# Designing a minibinder against tubulin-specific chaperone A

The target, tubulin-specific chaperone A from Mucoromycota: MSLRDLKIKTGVVVRLSKEEKSYHKEVEDQEKRIEKLAANGADSAVLNKEKEVLEESQRMIPDVQKRLKGAYEELRNLVNQKNPSWIGTKELTEAEKTLENVGSEIGAQNQK

The starting binder, 88 residues long: MSEEEKKKLKKFFDDLKAEIKKDKKAAKGDSLAMNEFRRKRRRNPAFRFLTRLVLEGKDPKLLQEIAESEELFEAMMEVLDVFYGDDQ

Computed backbone of the complex, before any changes:
């Protein structure tokens, strides 16, 4: 298991966390857009199309959350192997920081 | 992986990076435009190949081969950094 492998696995967790936040923001933005279009008298064909975009983004959230949890657990297992070749490296420091930051996010998600 | 395959993959990453950088710059500063940029990129077959490879673990042997080449590894990481990086 190389330092590049550790960097890749750390990056997966970071990027999936960013994807989850992006989908939540897209849902919020799309809800506001639909509300504004409806208030301005948009016809049902326009509103239905915009609702399909909203529903697509909503479906992606559980999927990305599942992938994030799996990637987090994989990274944590790698770090727990205590590879002596990684001691003192930036890659290990980044992995540990990532686990700490994202671990609190996943913990909050599980407790609801 | 042959040297010819490495050259093709390097070009693939470089071209994808340039496309993403251009499209992201065009969407900068507008939240709705940025959302459309992300949706368009997620549907793009070239970007989906990359995200399946890196984020979904679809081809671990290929990912390992890329990680063994400094040039390919850096090119791949740069594509992801442009897409997921903070807006400037």
């Amino acid at each position: 298991m190389s330092l590049r492998d550790l960097k890749i696995k750390t990056g997966v967790v970071v990027r999936l966390s960013k994807e989850e936040k992006s989908y939540h923001k897209e849902v919020e933005d799309q809800e506001k857009r639909i509300e504004k279009l409806a208030a301005n008298g948009a016809d049902s064909a326009v509103l239905n199309k915009e609702k399909e975009v909203l529903e697509e983004s909503q479906r992606m959230i559980p999927d990305v959350q599942k992938r994030l949890k799996g990637a987090y657990e994989e990274l944590r297992n790698l770090v727990n192997q205590k590879n002596p070749s990684w001691i003192g490296t930036k890659e290990l420091t980044e992995a540990e920081k990532t686990l700490e930051n994202v671990g609190s996010e996943i913990g909050a998600q599980n407790q609801k | 992986m042959s040297e010819e395959e490495k050259k093709k993959l390097k070009k693939f990453f470089d071209d994808l990076k340039a496309e993403i950088k251009k499209d992201k710059k065009a969407a900068k500063g507008d939240s709705l435009a940025m959302n459309e940029f992300r949706r368009k990129r997620r549907r793009n077959p070239a970007f989906r190949f990359l995200t399946r490879l890196v984020l979904e673990g679809k081809d671990p042997k290929l990912l390992q081969e890329i990680a063994e080449s400094e040039e390919l590894f850096e090119a791949m990481m740069e594509v992801l950094d442009v897409f997921y990086g903070d807006d400037q």

All structures and binding outcomes described here were predicted by computation, and none came from an assay.

The site was helical and rich in charge. At one end, the target's nonpolar Ile8 and Val12 lay among the basic Arg4, Lys7 and Arg15, facing binder helices 3 to 5. Farther along, the target's Glu19, Glu26, Asp29 and Glu56 formed an acidic patch opposite binder helix 2. Each round applied substitutions to the best design so far and was judged against it.

## The surface around target Arg15

Round 1 put aspartate in place of the binder's Ser69 and tryptophan in place of Tyr84. Ser69, in a loop, grazed target Arg4. Tyr84, on helix 5, lay against target Arg15, Lys18 and Glu19, with a backbone hydrogen bond to Lys18. The variant was about level by the score, so the starting design stayed. Trp84 gave up Lys18 and gained a hydrogen bond to Glu19, possibly an even trade.

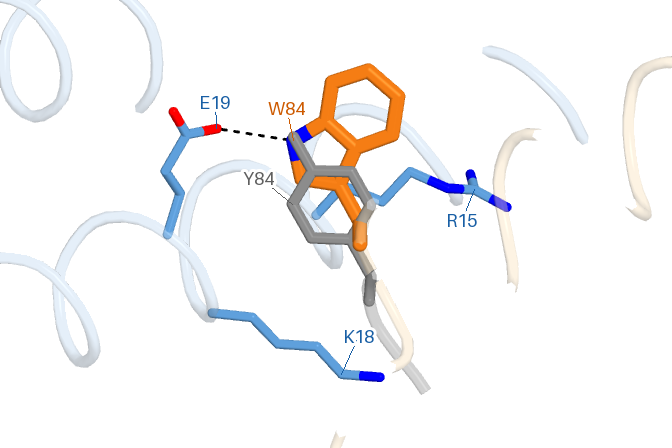
Tryptophan in place of Tyr84 beside target Arg15, Lys18 and Glu19, with the old side chain gray, the new one orange and target residues blue. In every panel, a dashed line is a polar contact in that particular model; the description keeps to bonds found in a majority of the models.

Round 2 combined tryptophan in place of Tyr84 with aspartate in place of both Asn35 and the binder's Glu56. Asn35, on helix 2, touched target Glu26 and hydrogen-bonded to Asp29, while the loop residue Glu56 formed a salt bridge with target Arg67. The score was essentially unchanged, and nothing was carried forward. Asp56 kept the bridge and Trp84 again bonded to target Glu19, but Asp35 brought a negative charge near Asp29.

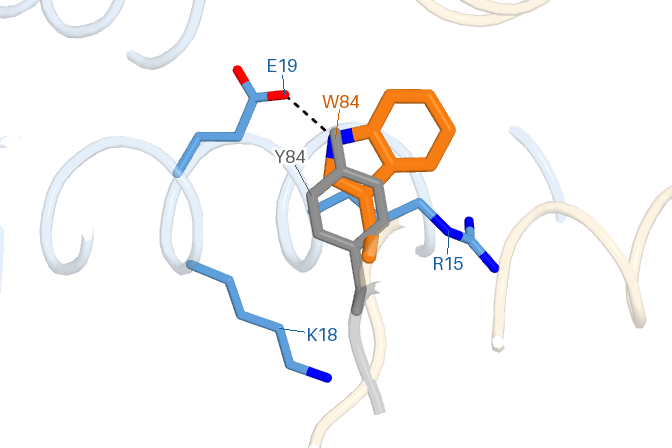
Tryptophan in place of Tyr84, with target Arg15, Lys18 and Glu19.

Round 3 paired tryptophan in place of Tyr84 with phenylalanine in place of Leu55, which rested on target Val12, Arg15 and Leu16 from helix 3. This design was superior by the score and became the best so far. Phe55 met the same neighbors, and its larger ring may have covered them more fully, although it was never tested alone. Target Glu56 also switched partners, from binder Arg43 to Arg42.

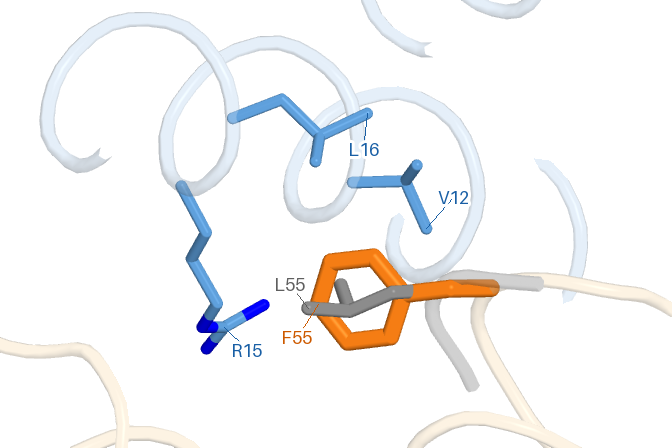
Phenylalanine in place of Leu55, with target Val12, Arg15 and Leu16.

In round 4, asparagine stood in place of Arg41 on helix 2 and serine in place of Leu80 on helix 5. Arg41 had paired with target Glu19, and Leu80 had leaned on target Arg15. The result was inferior by the score and was discarded. Asn41 found no lasting partner, whereas Ser80 still reached Arg15. Either the lost charge or the reduced nonpolar surface could have been responsible.

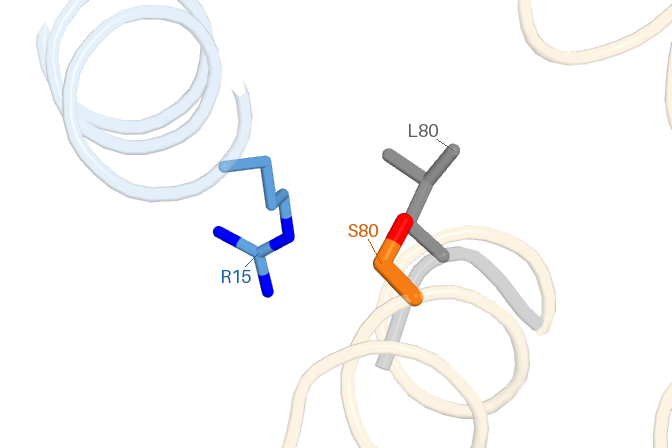
Serine in place of Leu80, beside target Arg15.

## The target's amino-terminal end and acidic patch

Round 5 introduced aspartate in place of Ser69, near target Arg4, and tryptophan in place of Phe73, a helix 5 residue nestled against target Arg4, Lys7 and Ile8. By the score, the variant was far inferior. Trp73 kept those neighbors, Asp69 made no stable contact, and helix 2 lost hydrogen bonds to target Tyr23 and Asp29. The bulkier ring may have shifted the binder, though its effect was not isolated.

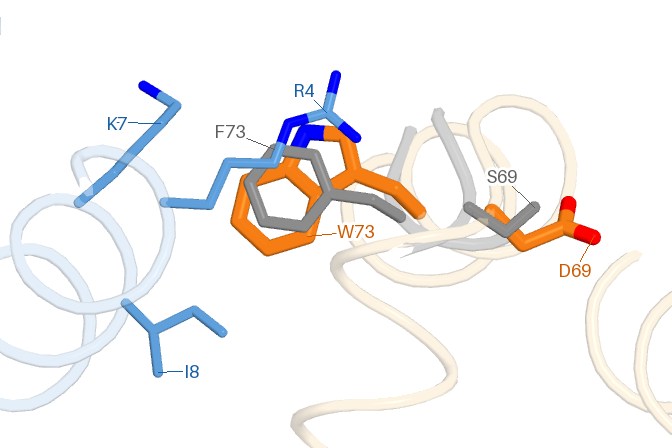
Tryptophan in place of Phe73 and aspartate in place of Ser69, with target Arg4, Lys7 and Ile8.

Round 6 tried valine in place of Arg42, again with aspartate in place of Ser69. From helix 2, Arg42 had bridged to target Glu26 and Glu56, hydrogen-bonded to Tyr23 and touched Met60. The pair proved inferior by the score. Val42 only brushed Met60, and binder Arg39 and Arg43 took over target Glu56. A short, uncharged side chain probably could not replace arginine's reach into the acidic patch.

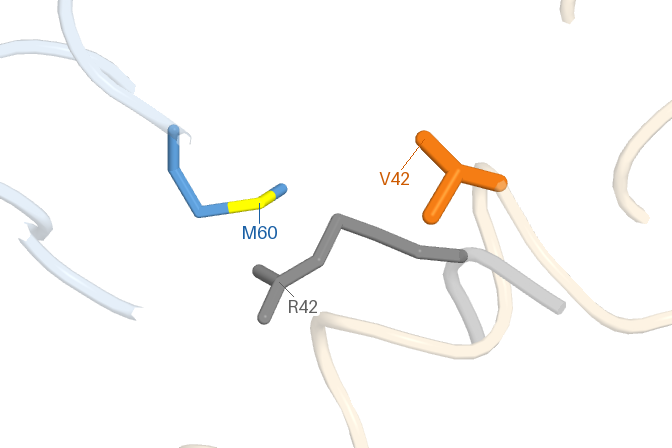
Valine in place of Arg42 near target Met60, with the old binder laid onto the new pose.

Round 7 put isoleucine in place of Val54, phenylalanine in place of Met77 and glutamate in place of Asp86. Val54 on helix 3 had skimmed target Ile8 and Val12, Met77 on helix 5 had touched target Lys7, and the loop residue Asp86 had paired with target Lys18. The outcome was far inferior by the score. Phe77 spread onto target Ile8 and Arg15, while binder Phe55 lost Arg15 and Glu86 touched Lys18 without a salt bridge. Crowding around Arg15 was one possible cause.

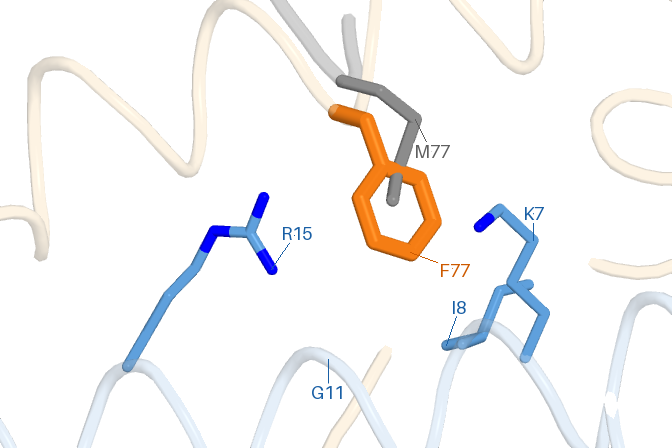
Phenylalanine in place of Met77, with target Lys7, Ile8, Gly11 and Arg15.

Round 8, still building on round 3, used aspartate in place of Asn35, valine in place of Ala67 and glutamate in place of Met77. Ala67, on helix 4, had a backbone hydrogen bond to target Arg4; Asn35 met target Glu26 and Asp29, and Met77 met target Lys7. The combination was superior by the score, and all three substitutions were kept. Val67 added packing against Arg4, and Glu77 formed a salt bridge with target Arg15. These gains may have outweighed repulsion between Asp35 and target Asp29.

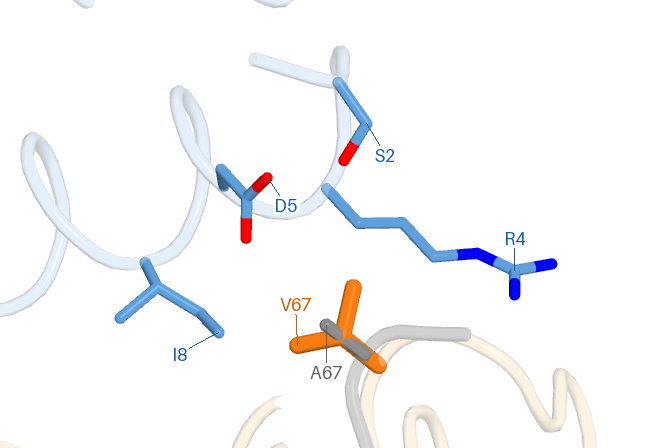
Valine in place of Ala67, with target Ser2, Arg4, Asp5 and Ile8.

Round 9 tested leucine in place of Arg42, then in contact with target Tyr23 and Glu26, and phenylalanine in place of Met76, which met target Ile8 from helix 5. This variant was far inferior by the score. Phe76 still touched Ile8, and Leu42 lay against target Glu19 and Tyr23 but could form no salt bridge. As in round 6, the result suggested that nonpolar contact was a poor replacement for positive charge here.

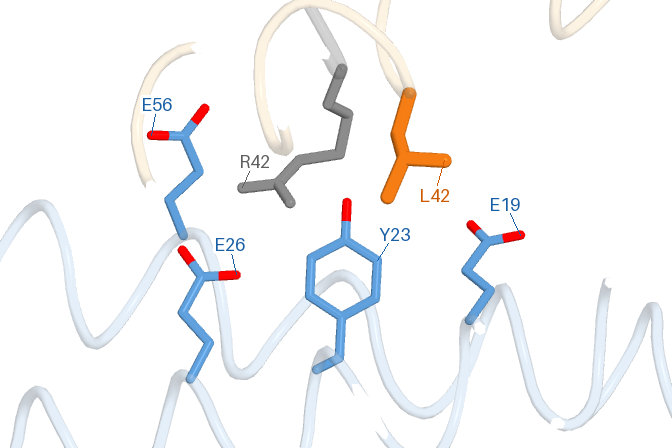
Leucine in place of Arg42, with target Glu19, Tyr23, Glu26 and Glu56.

## The edges of the site

Round 10 placed glutamate in place of Leu32 and tyrosine in place of Trp84. Leu32, on helix 2, had rested against target Arg33, while Trp84 touched target Arg15 and bonded to Glu19. Superior by the score, this became the best design so far. Glu32 formed a salt bridge with Arg33, Tyr84 regained the backbone bond to target Lys18, and binder Ser31 bonded again to target Lys25 and Asp29. Matching Arg33's charge plausibly helped, but the substitutions were not tested separately.

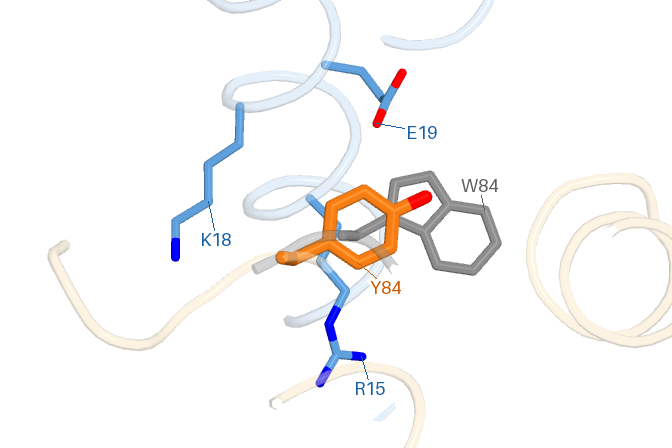
Tyrosine in place of Trp84, with target Arg15, Lys18 and Glu19.

Round 11 put alanine in place of Val67 and leucine in place of Phe73. Both old residues had pressed against target Arg4, and Phe73 also against Lys7 and Ile8. The design was inferior by the score. Ala67 retained only the backbone bond, and Leu73 no longer reached Lys7, so the smaller side chains probably covered this end less well.

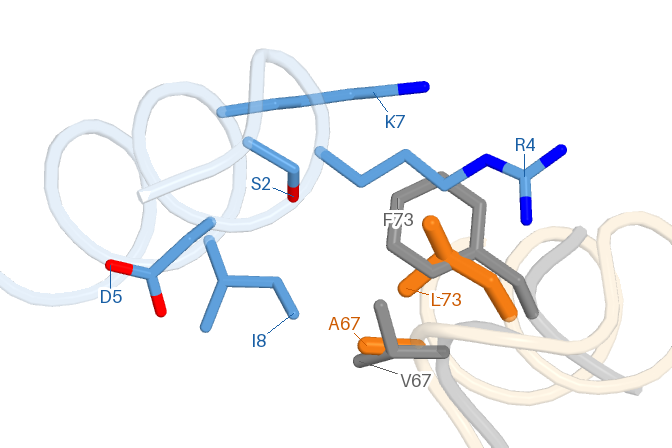
Alanine in place of Val67 and leucine in place of Phe73, with target Ser2, Arg4, Asp5, Lys7 and Ile8.

## The contact faces of binder helices 2 and 5

Round 12 brought alanine in place of Asp35 and glycine in place of Arg39. Despite its acidic neighbors, Asp35 had by now paired with target Lys25, while Arg39 bridged to target Glu26 and touched Val53. By the score, the result was far inferior. Ala35 touched only Glu26, and Gly39 had no persistent contact. Lost salt bridges were a likely cause, and glycine may also have loosened the helix.

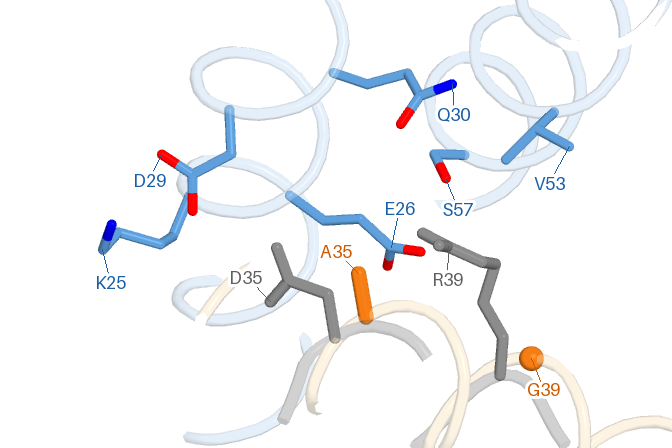
Alanine in place of Asp35 and glycine in place of Arg39, with target Lys25, Glu26, Asp29, Gln30, Val53 and Ser57.

Round 13 set tryptophan in place of Arg39, a partner of target Glu26, and glutamine in place of Tyr84, which met target Arg15 and Lys18. The variant was far inferior by the score. It could not be placed reliably on the target, so no new contacts were available to explain the decline.

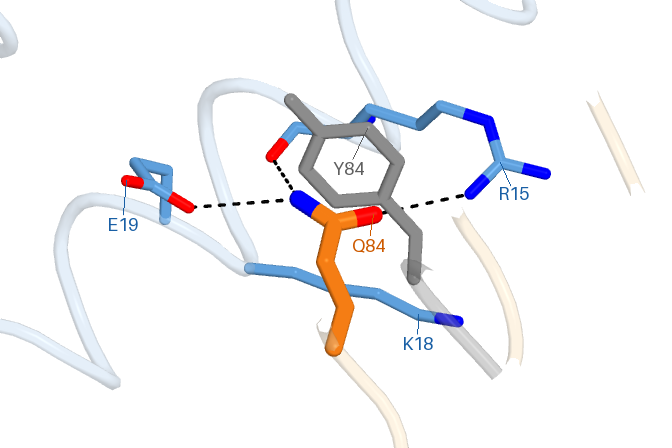
Glutamine in place of Tyr84, with target Arg15, Lys18 and Glu19.

Round 14 used aspartate in place of both binder Glu56 and Ser69, with tryptophan in place of Tyr84. Glu56 had paired with target Arg67, Ser69 had grazed target Arg4, and Tyr84 had met target Arg15 and Lys18. This set was inferior by the score. The aspartates preserved the old contacts, while Trp84 traded Lys18 for target Glu19, which lost its bridge to binder Arg42. Competition for Glu19 may have mattered in this design, although Trp84 had been tolerated earlier.

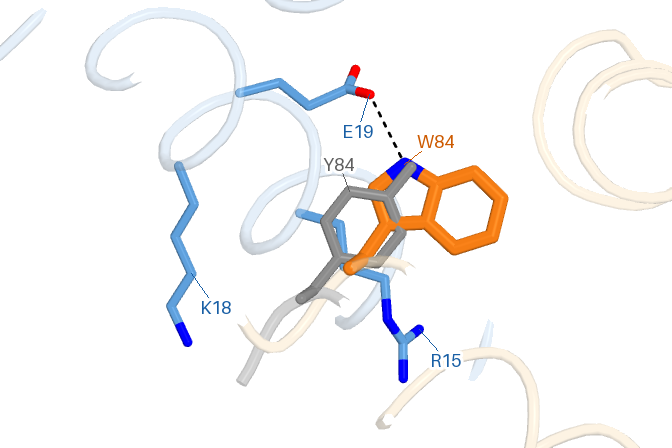
Tryptophan in place of Tyr84, beside target Arg15, Lys18 and Glu19.

Round 15 combined tyrosine in place of Ser31, glutamine in place of Arg38 and aspartate in place of Phe73. On helix 2, Ser31 had bonded to target Lys25 and Asp29, and Arg38 had sat near the like-charged Lys25. Phe73 had covered target Arg4, Lys7 and Ile8. The design came out far inferior by the score, with no dependable binding arrangement. Added bulk at position 31 or a charge beside nonpolar Ile8 might have contributed.

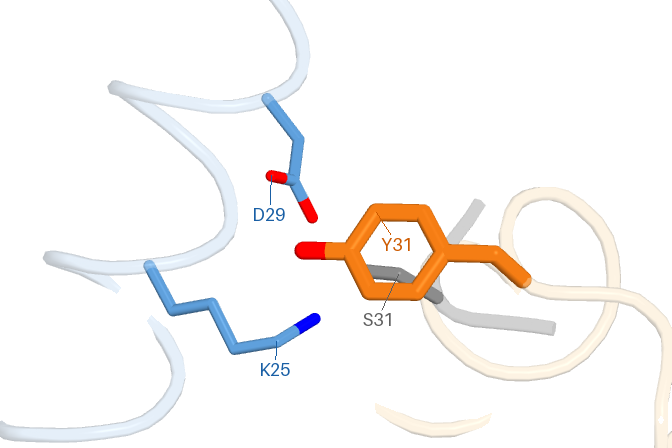
Tyrosine in place of Ser31 near target Lys25 and Asp29, with the variant laid onto the earlier design's pose.

Round 16 put glutamate in place of Arg42, which engaged target Glu19, Tyr23 and Glu26, and arginine in place of Leu80, which lay on target Arg15. The variant was far inferior by the score, and its position on the target was uncertain. Each substitution would have brought like charges together in the earlier arrangement, making repulsion a reasonable inference.

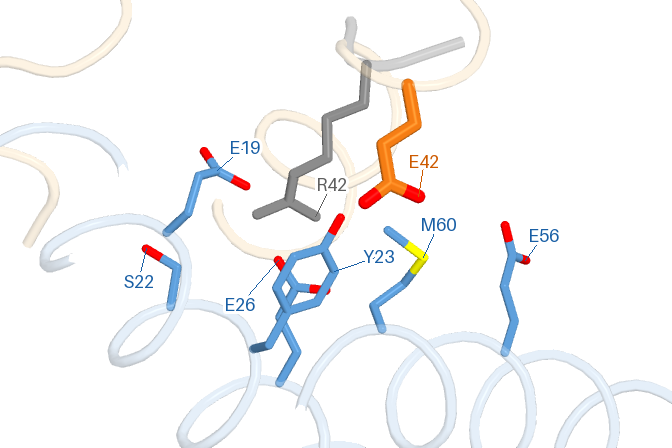
Glutamate in place of Arg42 near target Glu19, Ser22, Tyr23, Glu26, Glu56 and Met60, with the variant laid onto the earlier design's pose.

## The whole interface

The best design overall came from round 10: MSEEEKKKLKKFFDDLKAEIKKDKKAAKGDSEAMDEFRRKRRRNPAFRFLTRLVFEGKDPKLLQEIVESEELFEAMEEVLDVFYGDDQ

It differed from the start by Glu32, Asp35, Phe55, Val67 and Glu77. It was far superior to the start by the score, and its interface was predicted with confidence.

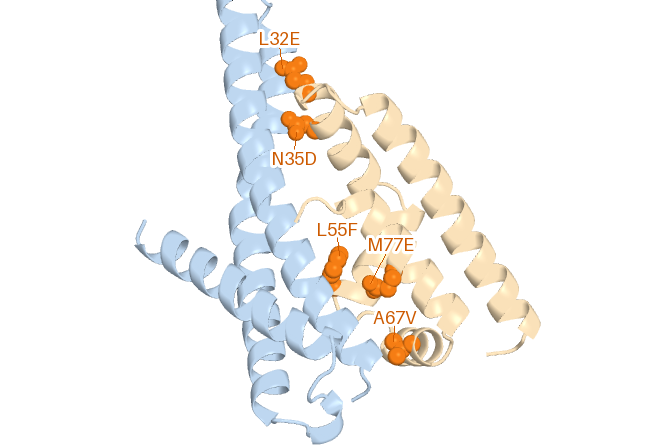
The final complex, with the target pale blue, the binder pale orange and side chains that differ from the start as orange spheres.

Because substitutions came in groups, the preferences of single positions remained inferences. On binder helix 2, the predictions favored arginines at 39 and 42 facing the acidic patch, a small polar residue at 31, and glutamate at 32 opposite target Arg33. Around target Arg15, they favored packing from binder Phe55, Leu80 and an aromatic residue at 84, with acidic side chains at 77 and 81 nearby. At the target's amino-terminal end, they favored binder Val67 and Phe73.

The predictions argued against replacing binder Arg39, Arg42 or Leu80, placing an aromatic ring at 77, or making position 73 larger, smaller or charged. The best predicted binder met the target's charges with opposite ones and covered its nonpolar surface with side chains of fitting size.